The site on this competence protein from Sporosarcina poses a problem of mixed chemistry. Along its helical face, tyrosine rings lie among lysines and acidic side chains, so a binder has to cover the rings while finding partners for closely spaced charges of both signs.

The target sequence: MLHTNNFVLDYDTISFLPRYDESGCLRAIVRDVNGSFDVDLAPTLLMDYNLRYYGSSLRGATDGANMILGNGHMPPVIVNEKLGIYWIPSKSPYNGDCMWFALHHIKDYFDIGGNRTKIIFSDGSTQIIDISRSAFDLRVQKAYKLKGKIEYRTIGTPMRV

The starting design, a 76-residue minibinder: MNSELAKLFRKKTLEKLAKEYPDTYKSFNEAAKELIKKGLTNLFEISYEAAKKLNKEDFERAFDVLDRVAEELEKQ

Structure prediction before any mutation:
């Protein structure tokens, strides 16, 4: 039985989704290529835990992303540049119903009308979000920009002998 | 499947690169072709990954253009 609030995401982790328990407390569902399971943290708290595990924090990762991208709200975050892991929030991270998605697991997304988008993930699963396709395009574009800028800085740094 | 926005982003990026930085345009296109050959399909991904593969001067030029195109499209 899942009873941990120390789950560490890796390259196979697809998303963190909100779920309310019977007492009305916000928790997370973790989706992985191998299955889904519950974690005893809200999705954004779980993301902050993982950012701290990899040496940052949600505040630090958000501030860093905004420095690189120019100011905006709801920026993507660098989880682990060396592993190529970048995640995108579905809305403000401080909203309780924020979802989080791994950039490299987003295989396609399309308009379903009503200013909604359906995301198709690498495992064939889907998630509907209340964001127009054109708005989500811009978030995906910003995530690839962040990835490109930060990885180029790292590649250009000489290794010490 | 790429959106009309992603297609426009690439089109405007290529047009500006070809006009402002012809040598950078050539390097960017070659990098993008290699990424497409490796199986990438998302045009935002291809554009930023292609820029990432360039030397420093070409990277800065490519990102300057990518930033300006992104800003134009965001304002629409």
């Amino acid at each position: 039985m899942l009873h941990t609030n120390n789950f560490v995401l890796d390259y196979d982790t697809i998303s963190f989704l909100p779920r309310y328990d019977e007492s009305g407390c916000l928790r997370a569902i973790v989706r992985d290529v191998n299955g889904s399971f519950d974690v005893d943290l809200a999705p954004t708290l779980l993301m902050d835990y993982n950012l701290r595990y990899y040496g940052s924090s949600l505040r630090g990762a958000t501030d860093g992303a905004n420095m690189i991208l120019g100011n905006g709200h709801m920026p993507p975050v660098i989880v682990n540049e060396k592993l190529g892991i970048y995640w995108i929030p579905s809305k403000s991270p401080y909203n309780g119903d924020c979802m989080w998605f791994a950039l490299h697991h987003i295989k396609d997304y399309f308009d379903i009308g009503g200013n909604r988008t359906k995301i198709i993930f690498s495992d064939g699963s889907t998630q509907i979000i209340d964001i127009s396709r054109s708005a989500f395009d811009l978030r995906v574009q910003k995530a690839y920009k962040l990835k490109g800028k930060i990885e180029y800085r790292t590649i250009g740094t000489p290794m010490r002998v | 499947m790429n959106s009309e926005l992603a297609k426009l982003f690439r089109k405007k990026t290529l047009e500006k690169l070809a006009k402002e930085y012809p040598d950078t345009y050539k390097s960017f296109n070659e990098a993008a072709k290699e990424l497409i050959k490796k199986g990438l399909t998302n045009l935002f991904e291809i554009s930023y990954e292609a820029a990432k593969k360039l030397n420093k001067e070409d990277f800065e030029r490519a990102f300057d253009v990518l930033d300006r195109v992104a800003e134009e499209l965001e304002k629409q």

Nothing here is measured in a lab: structures and outcomes are all computed predictions. Each round mutates the best design so far, called the reference. Every residue mentioned with a number above 100 is the target's, and the rest are the binder's.

## Round 1: positions 45 and 52

Two mutations fall in helix 3: E to Y at position 45, and K to R at position 52. E45 hydrogen-bonds to Y144, while K52 forms a salt bridge with E151 and lies against G148 and Y152. Per the model, the pair probably impairs recognition of the target. Y45 rests on Y144 and K147, but both polar links disappear, as does E49's salt bridge to K147. Either mutation could be responsible.

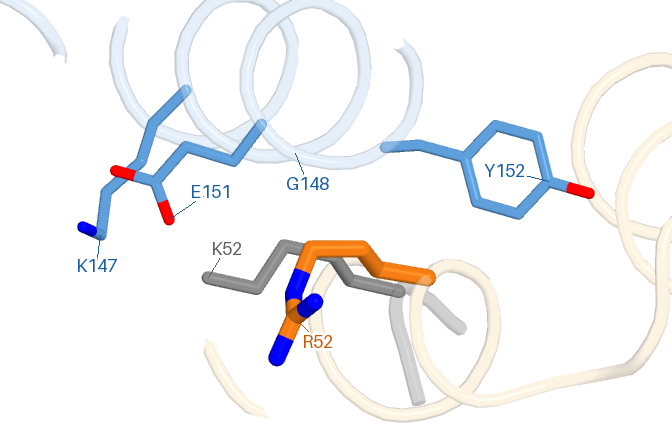
K to R at position 52 near K147, G148, E151 and Y152, with the old side chain gray, the new one orange and target residues blue. Here and below, any dashes link polar atoms that lie close in one sampled model; a bond that most other predictions lack is treated as absent in the text.

## Round 2: position 45

E to K at position 45 reverses the charge of Y144's hydrogen-bond partner. Assuming the binder acquires it, the complex is predicted to be far less stable. No reliable pose emerges, perhaps because lysine cannot accept a hydrogen bond and brings positive charge to a lysine-rich face.

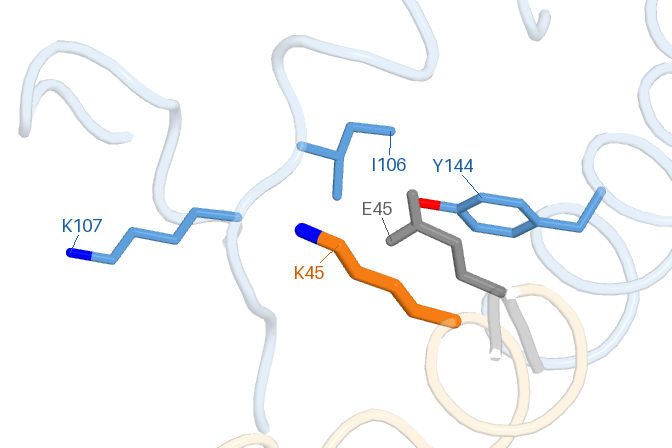
E to K at position 45, with I106, K107 and Y144.

## Round 3: positions 55 and 63

N to L at position 55 alters a loop residue whose backbone bonds to Y152. F to H at position 63, in helix 4, replaces a ring lying on G148 and K149. In the prediction, this variant looks like a much worse binder than the reference. Its placement is uncertain, and the two effects cannot be separated.

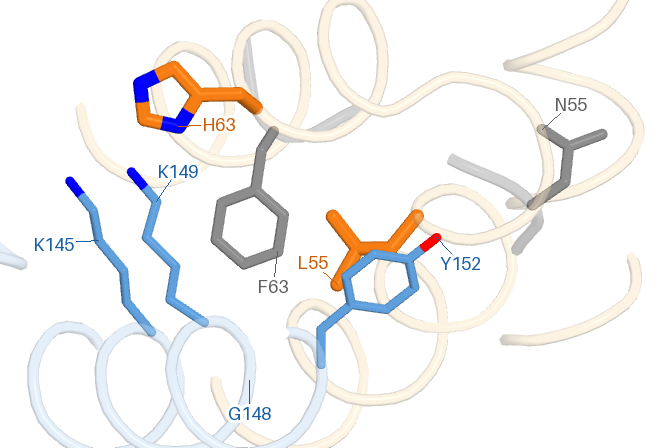
F to H at position 63 and N to L at position 55, overlaid on the earlier pose with K145, G148, K149 and Y152.

## Round 4: positions 41 and 70

T to I at position 41 changes a loop residue with no lasting target contact, and A to M at position 70 lengthens a helix 4 residue that only grazes Q141. If both are made, predicted binding is likely to be better, and this becomes the reference. M70 settles against Q141 while I41 stays clear of the target, although L5 loses S134, F9 loses Q141 and D67 loses K149. Methionine's reach may help, but neither mutation is tested alone.

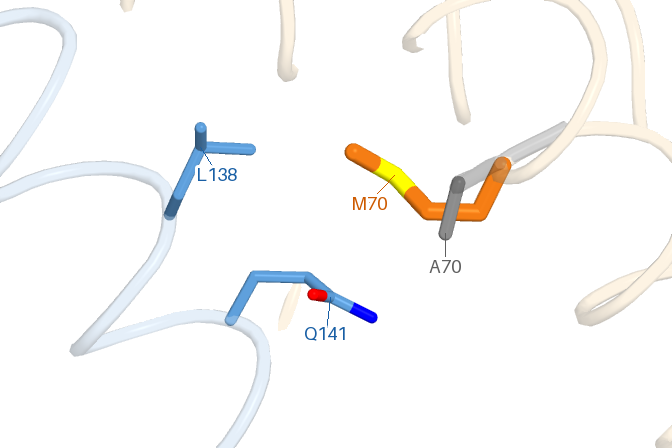
A to M at position 70, with L138 and Q141.

## Round 5: positions 45 and 59

E to A at position 45 removes Y144's hydrogen-bond partner, and F to L at position 59 replaces a helix 4 ring resting on Y152. Per the model, the pair probably impairs recognition severely. Both smaller residues still touch their tyrosines, but the pose shifts and K52, L54 and K56 lose hold of Y152, suggesting that one or both originals help seat the binder.

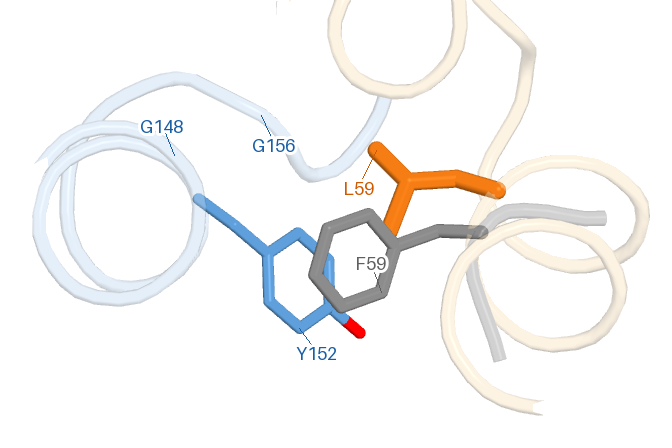
F to L at position 59, with G148, Y152 and G156.

## Round 6: position 59

F to E at position 59 swaps the ring on Y152 for an acid. With this mutation, the modelled complex is less stable. E59 still touches Y152, and D67 regains its salt bridge to K149, but a carboxylate is presumably a poorer cover for a tyrosine ring.

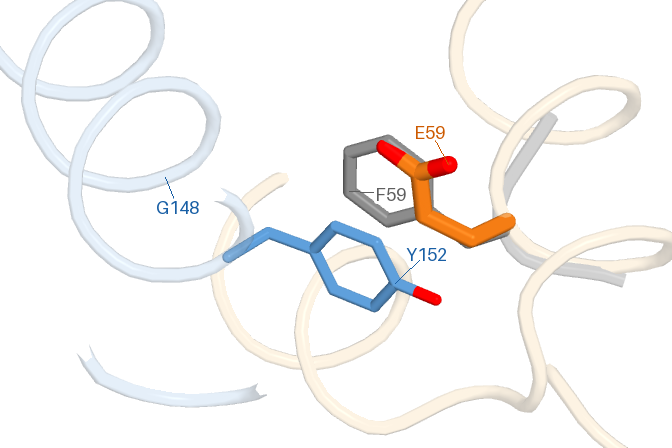
F to E at position 59, with G148 and Y152.

## Round 7: position 59

F to P at position 59 replaces the same partner of Y152. The proline variant looks like a far worse binder in the prediction. It has no dependable pose; proline gives up the aromatic surface and may also distort helix 4.

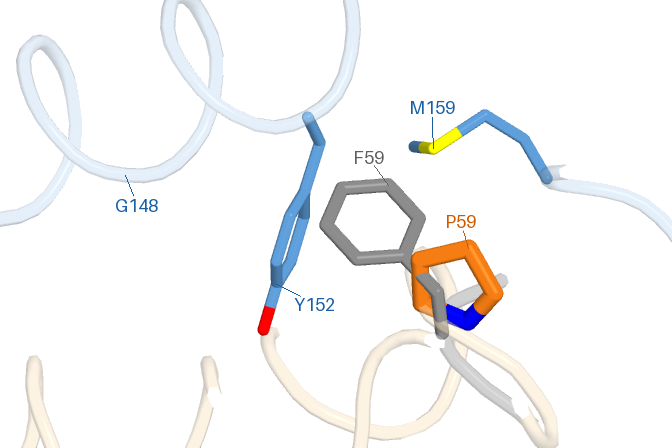
F to P at position 59, with G148, Y152 and M159.

## Round 8: position 52

K to Q at position 52 neutralizes a residue that pairs with E151 and touches Y152, close to the like-charged K147. If it is made, binding is expected to be comparable, so the reference stays. Q52 hydrogen-bonds to E151 and keeps touching Y152, suggesting that the charge itself is dispensable.

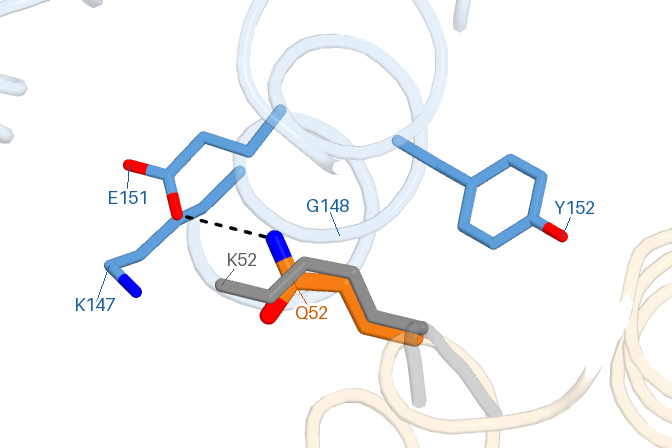
K to Q at position 52, with K147, G148, E151 and Y152.

## Round 9: position 63

F to M at position 63 trades the ring against K149 for a flexible, nonpolar chain. Per the model, this probably enhances recognition, and it is carried forward as the new reference. M63 touches the same lysine, so the contacts don't explain the gain, though methionine may fit its hydrocarbon stem more closely.

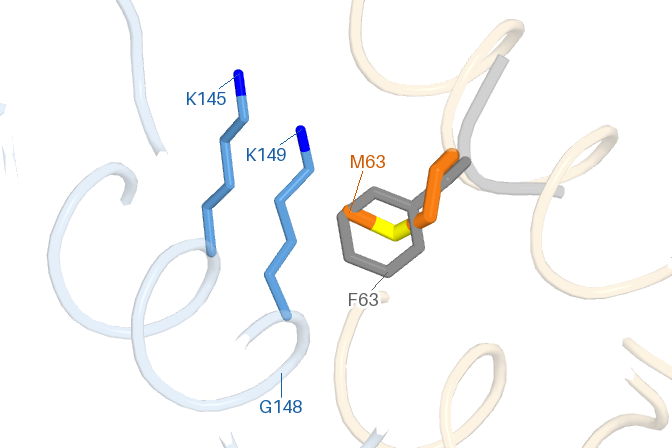
F to M at position 63, with K145, G148 and K149.

## Round 10: position 45

E to K at position 45 returns on the updated reference, where E45 still bonds to Y144. Assuming the binder takes it on, the predicted complex is much less stable. K45 lies against Y144 without the hydrogen bond, and K52 slips off Y152. Merely touching Y144 seems insufficient.

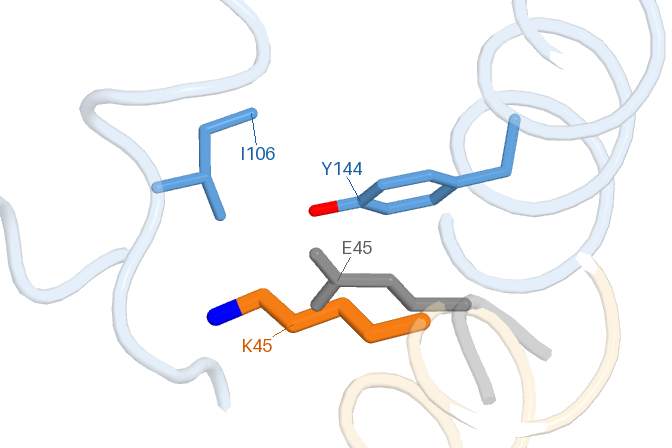
E to K at position 45, with I106 and Y144.

## Round 11: position 52

K to M at position 52 makes the neighbor of E151 and Y152 nonpolar. The modelled variant looks like a worse binder than the reference. M52 touches G148 and E151 but leaves Y152, while D67 regains K149. Unlike lysine or glutamine, it offers E151 no polar partner, which may explain the loss.

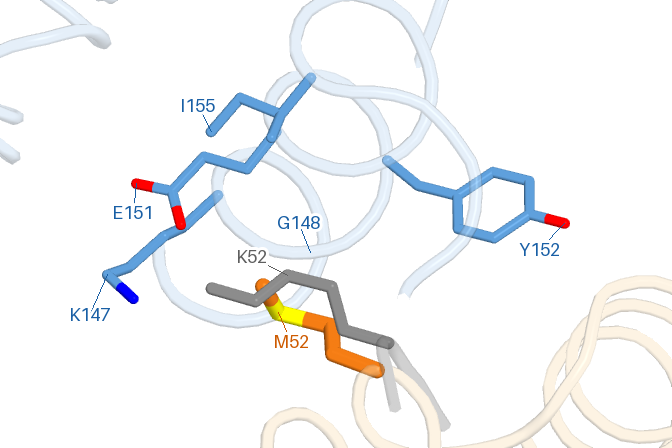
K to M at position 52, with K147, G148, E151, Y152 and I155.

## Round 12: positions 40 and 42

L to N at position 40 and N to K at position 42 share a loop. L40 makes no consistent target contact, and N42 only brushes Y109, V140 and Y144. If both are made, binding is expected to be far poorer. No convincing pose forms, and such sparse contacts don't explain why; the loop's shape may matter.

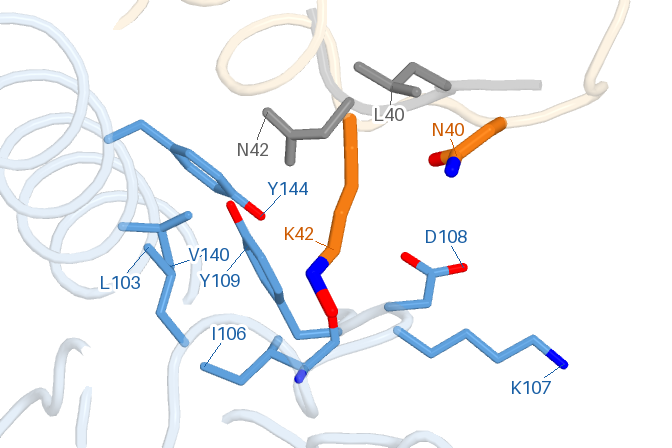
N to K at position 42 and L to N at position 40, with target residues including Y109, V140 and Y144.

## Round 13: position 44

F to D at position 44 replaces a helix 3 ring lying on D137 and Q141. Per the model, this probably impairs recognition badly. The binder cannot be placed reliably, plausibly because aspartate removes a broad surface and puts negative charge beside D137.

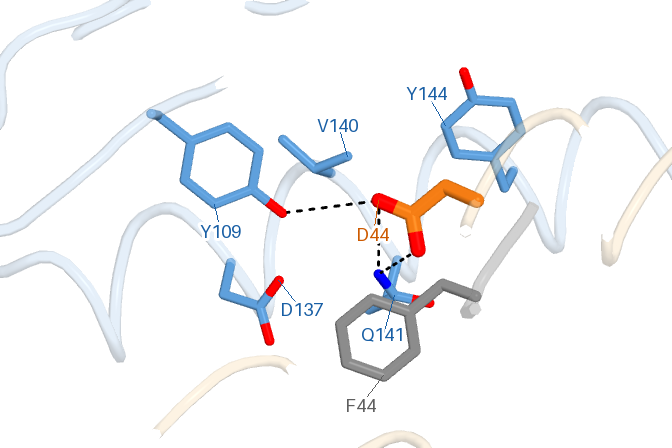
F to D at position 44, with Y109, D137, V140, Q141 and Y144.

## Round 14: position 49

E to D at position 49 shortens the helix 3 acid that pairs with K147 near E151. With this mutation, the complex is predicted to be far less stable. D49 keeps the salt bridge, so the contacts offer no explanation, though aspartate is generally less comfortable in helices.

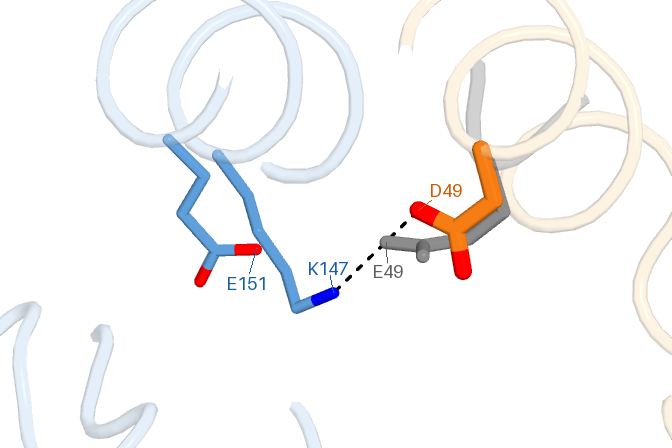
E to D at position 49, with K147 and E151.

## Round 15: positions 48 and 52

Y to F at position 48 comes with K to M at position 52. Y48, in helix 3, hydrogen-bonds to Q141 and lies on Y144 and K145; K52 pairs with E151. This variant looks like a much worse binder to the model, which finds no trustworthy pose. M52 alone costs less, so losing the Y48 hydroxyl probably adds to the damage.

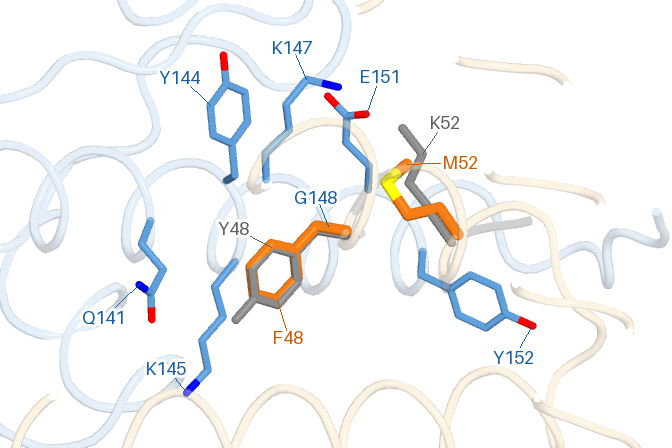
K to M at position 52 and Y to F at position 48, with target residues including Q141, Y144 and E151.

## Round 16: position 54

L to W at position 54 enlarges a loop residue that bonds to Y152 through its backbone. If it is made, predicted binding is likely to be far poorer. The pose becomes uncertain, perhaps because the bulky ring disturbs the loop that presents that backbone.

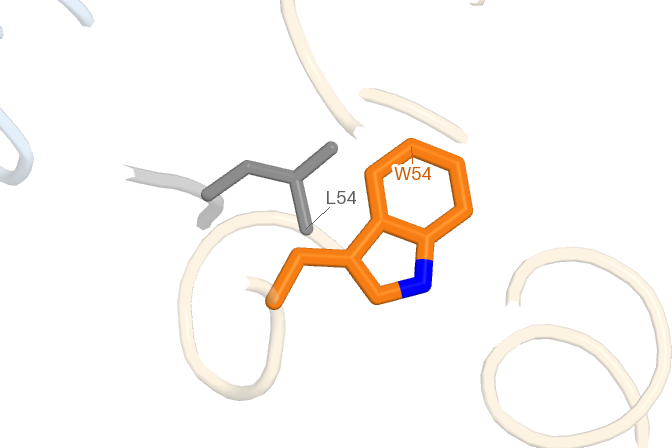
L to W at position 54, with no target residue close enough to draw.

## Round 17: positions 2 and 45

N to E at position 2 changes a residue skimming R133, while E to Y at position 45 replaces Y144's hydrogen-bond partner. Per the model, the pair probably impairs recognition greatly. E2 still only skims R133. Y45 touches Y144 without bonding, and E49's bridge to K147 vanishes as in round 1, casting suspicion on the tyrosine.

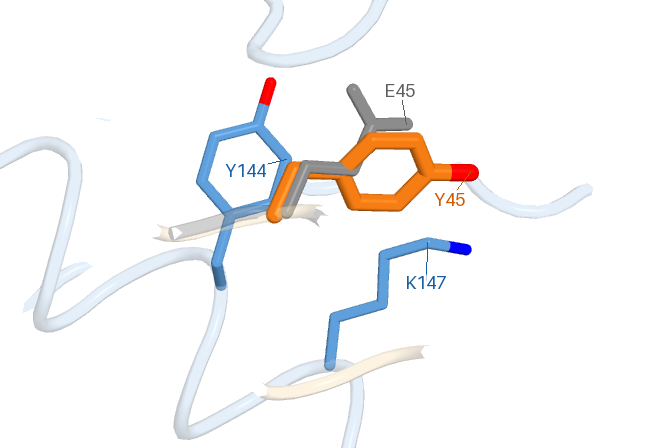
E to Y at position 45, with Y144 and K147.

## Round 18: positions 5 and 49

L to K at position 5 alters a helix 1 residue grazing D137 and L138, and E to Q at position 49 neutralizes K147's partner. Assuming the binder acquires both, the modelled complex is far less stable. K5 only brushes S134 and D137, and Q49 hardly reaches K147 or E151. The lost salt bridge is a plausible cause, though K5 may contribute.

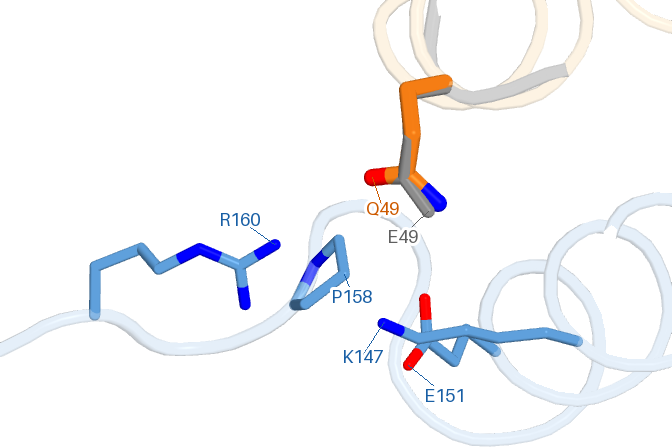
E to Q at position 49, with K147, E151, P158 and R160.

## The final design

The best design comes from round 9 and carries I41, M63 and M70. It is predicted to bind far better than the start, with a confidently modelled interface.

Its sequence: MNSELAKLFRKKTLEKLAKEYPDTYKSFNEAAKELIKKGLINLFEISYEAAKKLNKEDFERAMDVLDRVMEELEKQ

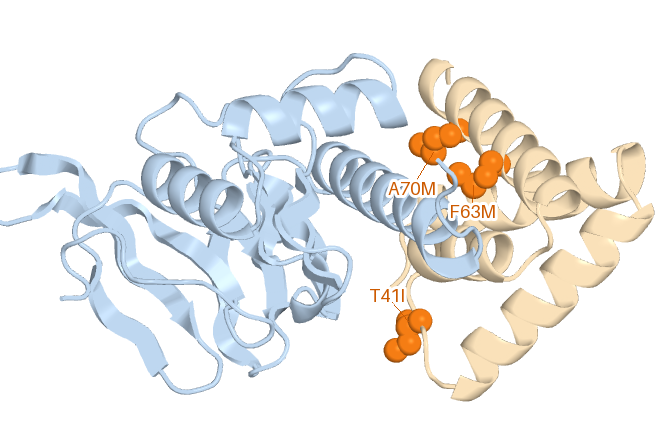
The final complex, with the target pale blue, the binder pale orange and the side chains that differ from the start as orange spheres.

The predictions favor a helix 3 that keeps F44 against D137 and Q141, E45 bonded to Y144, Y48 bonded to Q141 and a full-length glutamate at 49 facing K147. Position 52 suits lysine or glutamine, which give E151 a polar partner while touching Y152. That tyrosine also takes backbone hydrogen bonds from residues 54 to 56 and prefers phenylalanine at 59. Further along helix 4, methionine is favored at 63 against K149, and methionine at 70 against Q141 is favored in combination with I41.

They disfavor lysine at 45, aspartate at 44 or 49, methionine at 52, tryptophan at 54, and glutamate or proline at 59. Changing L40 and N42 together also fares badly, so even residues with little target contact deserve care.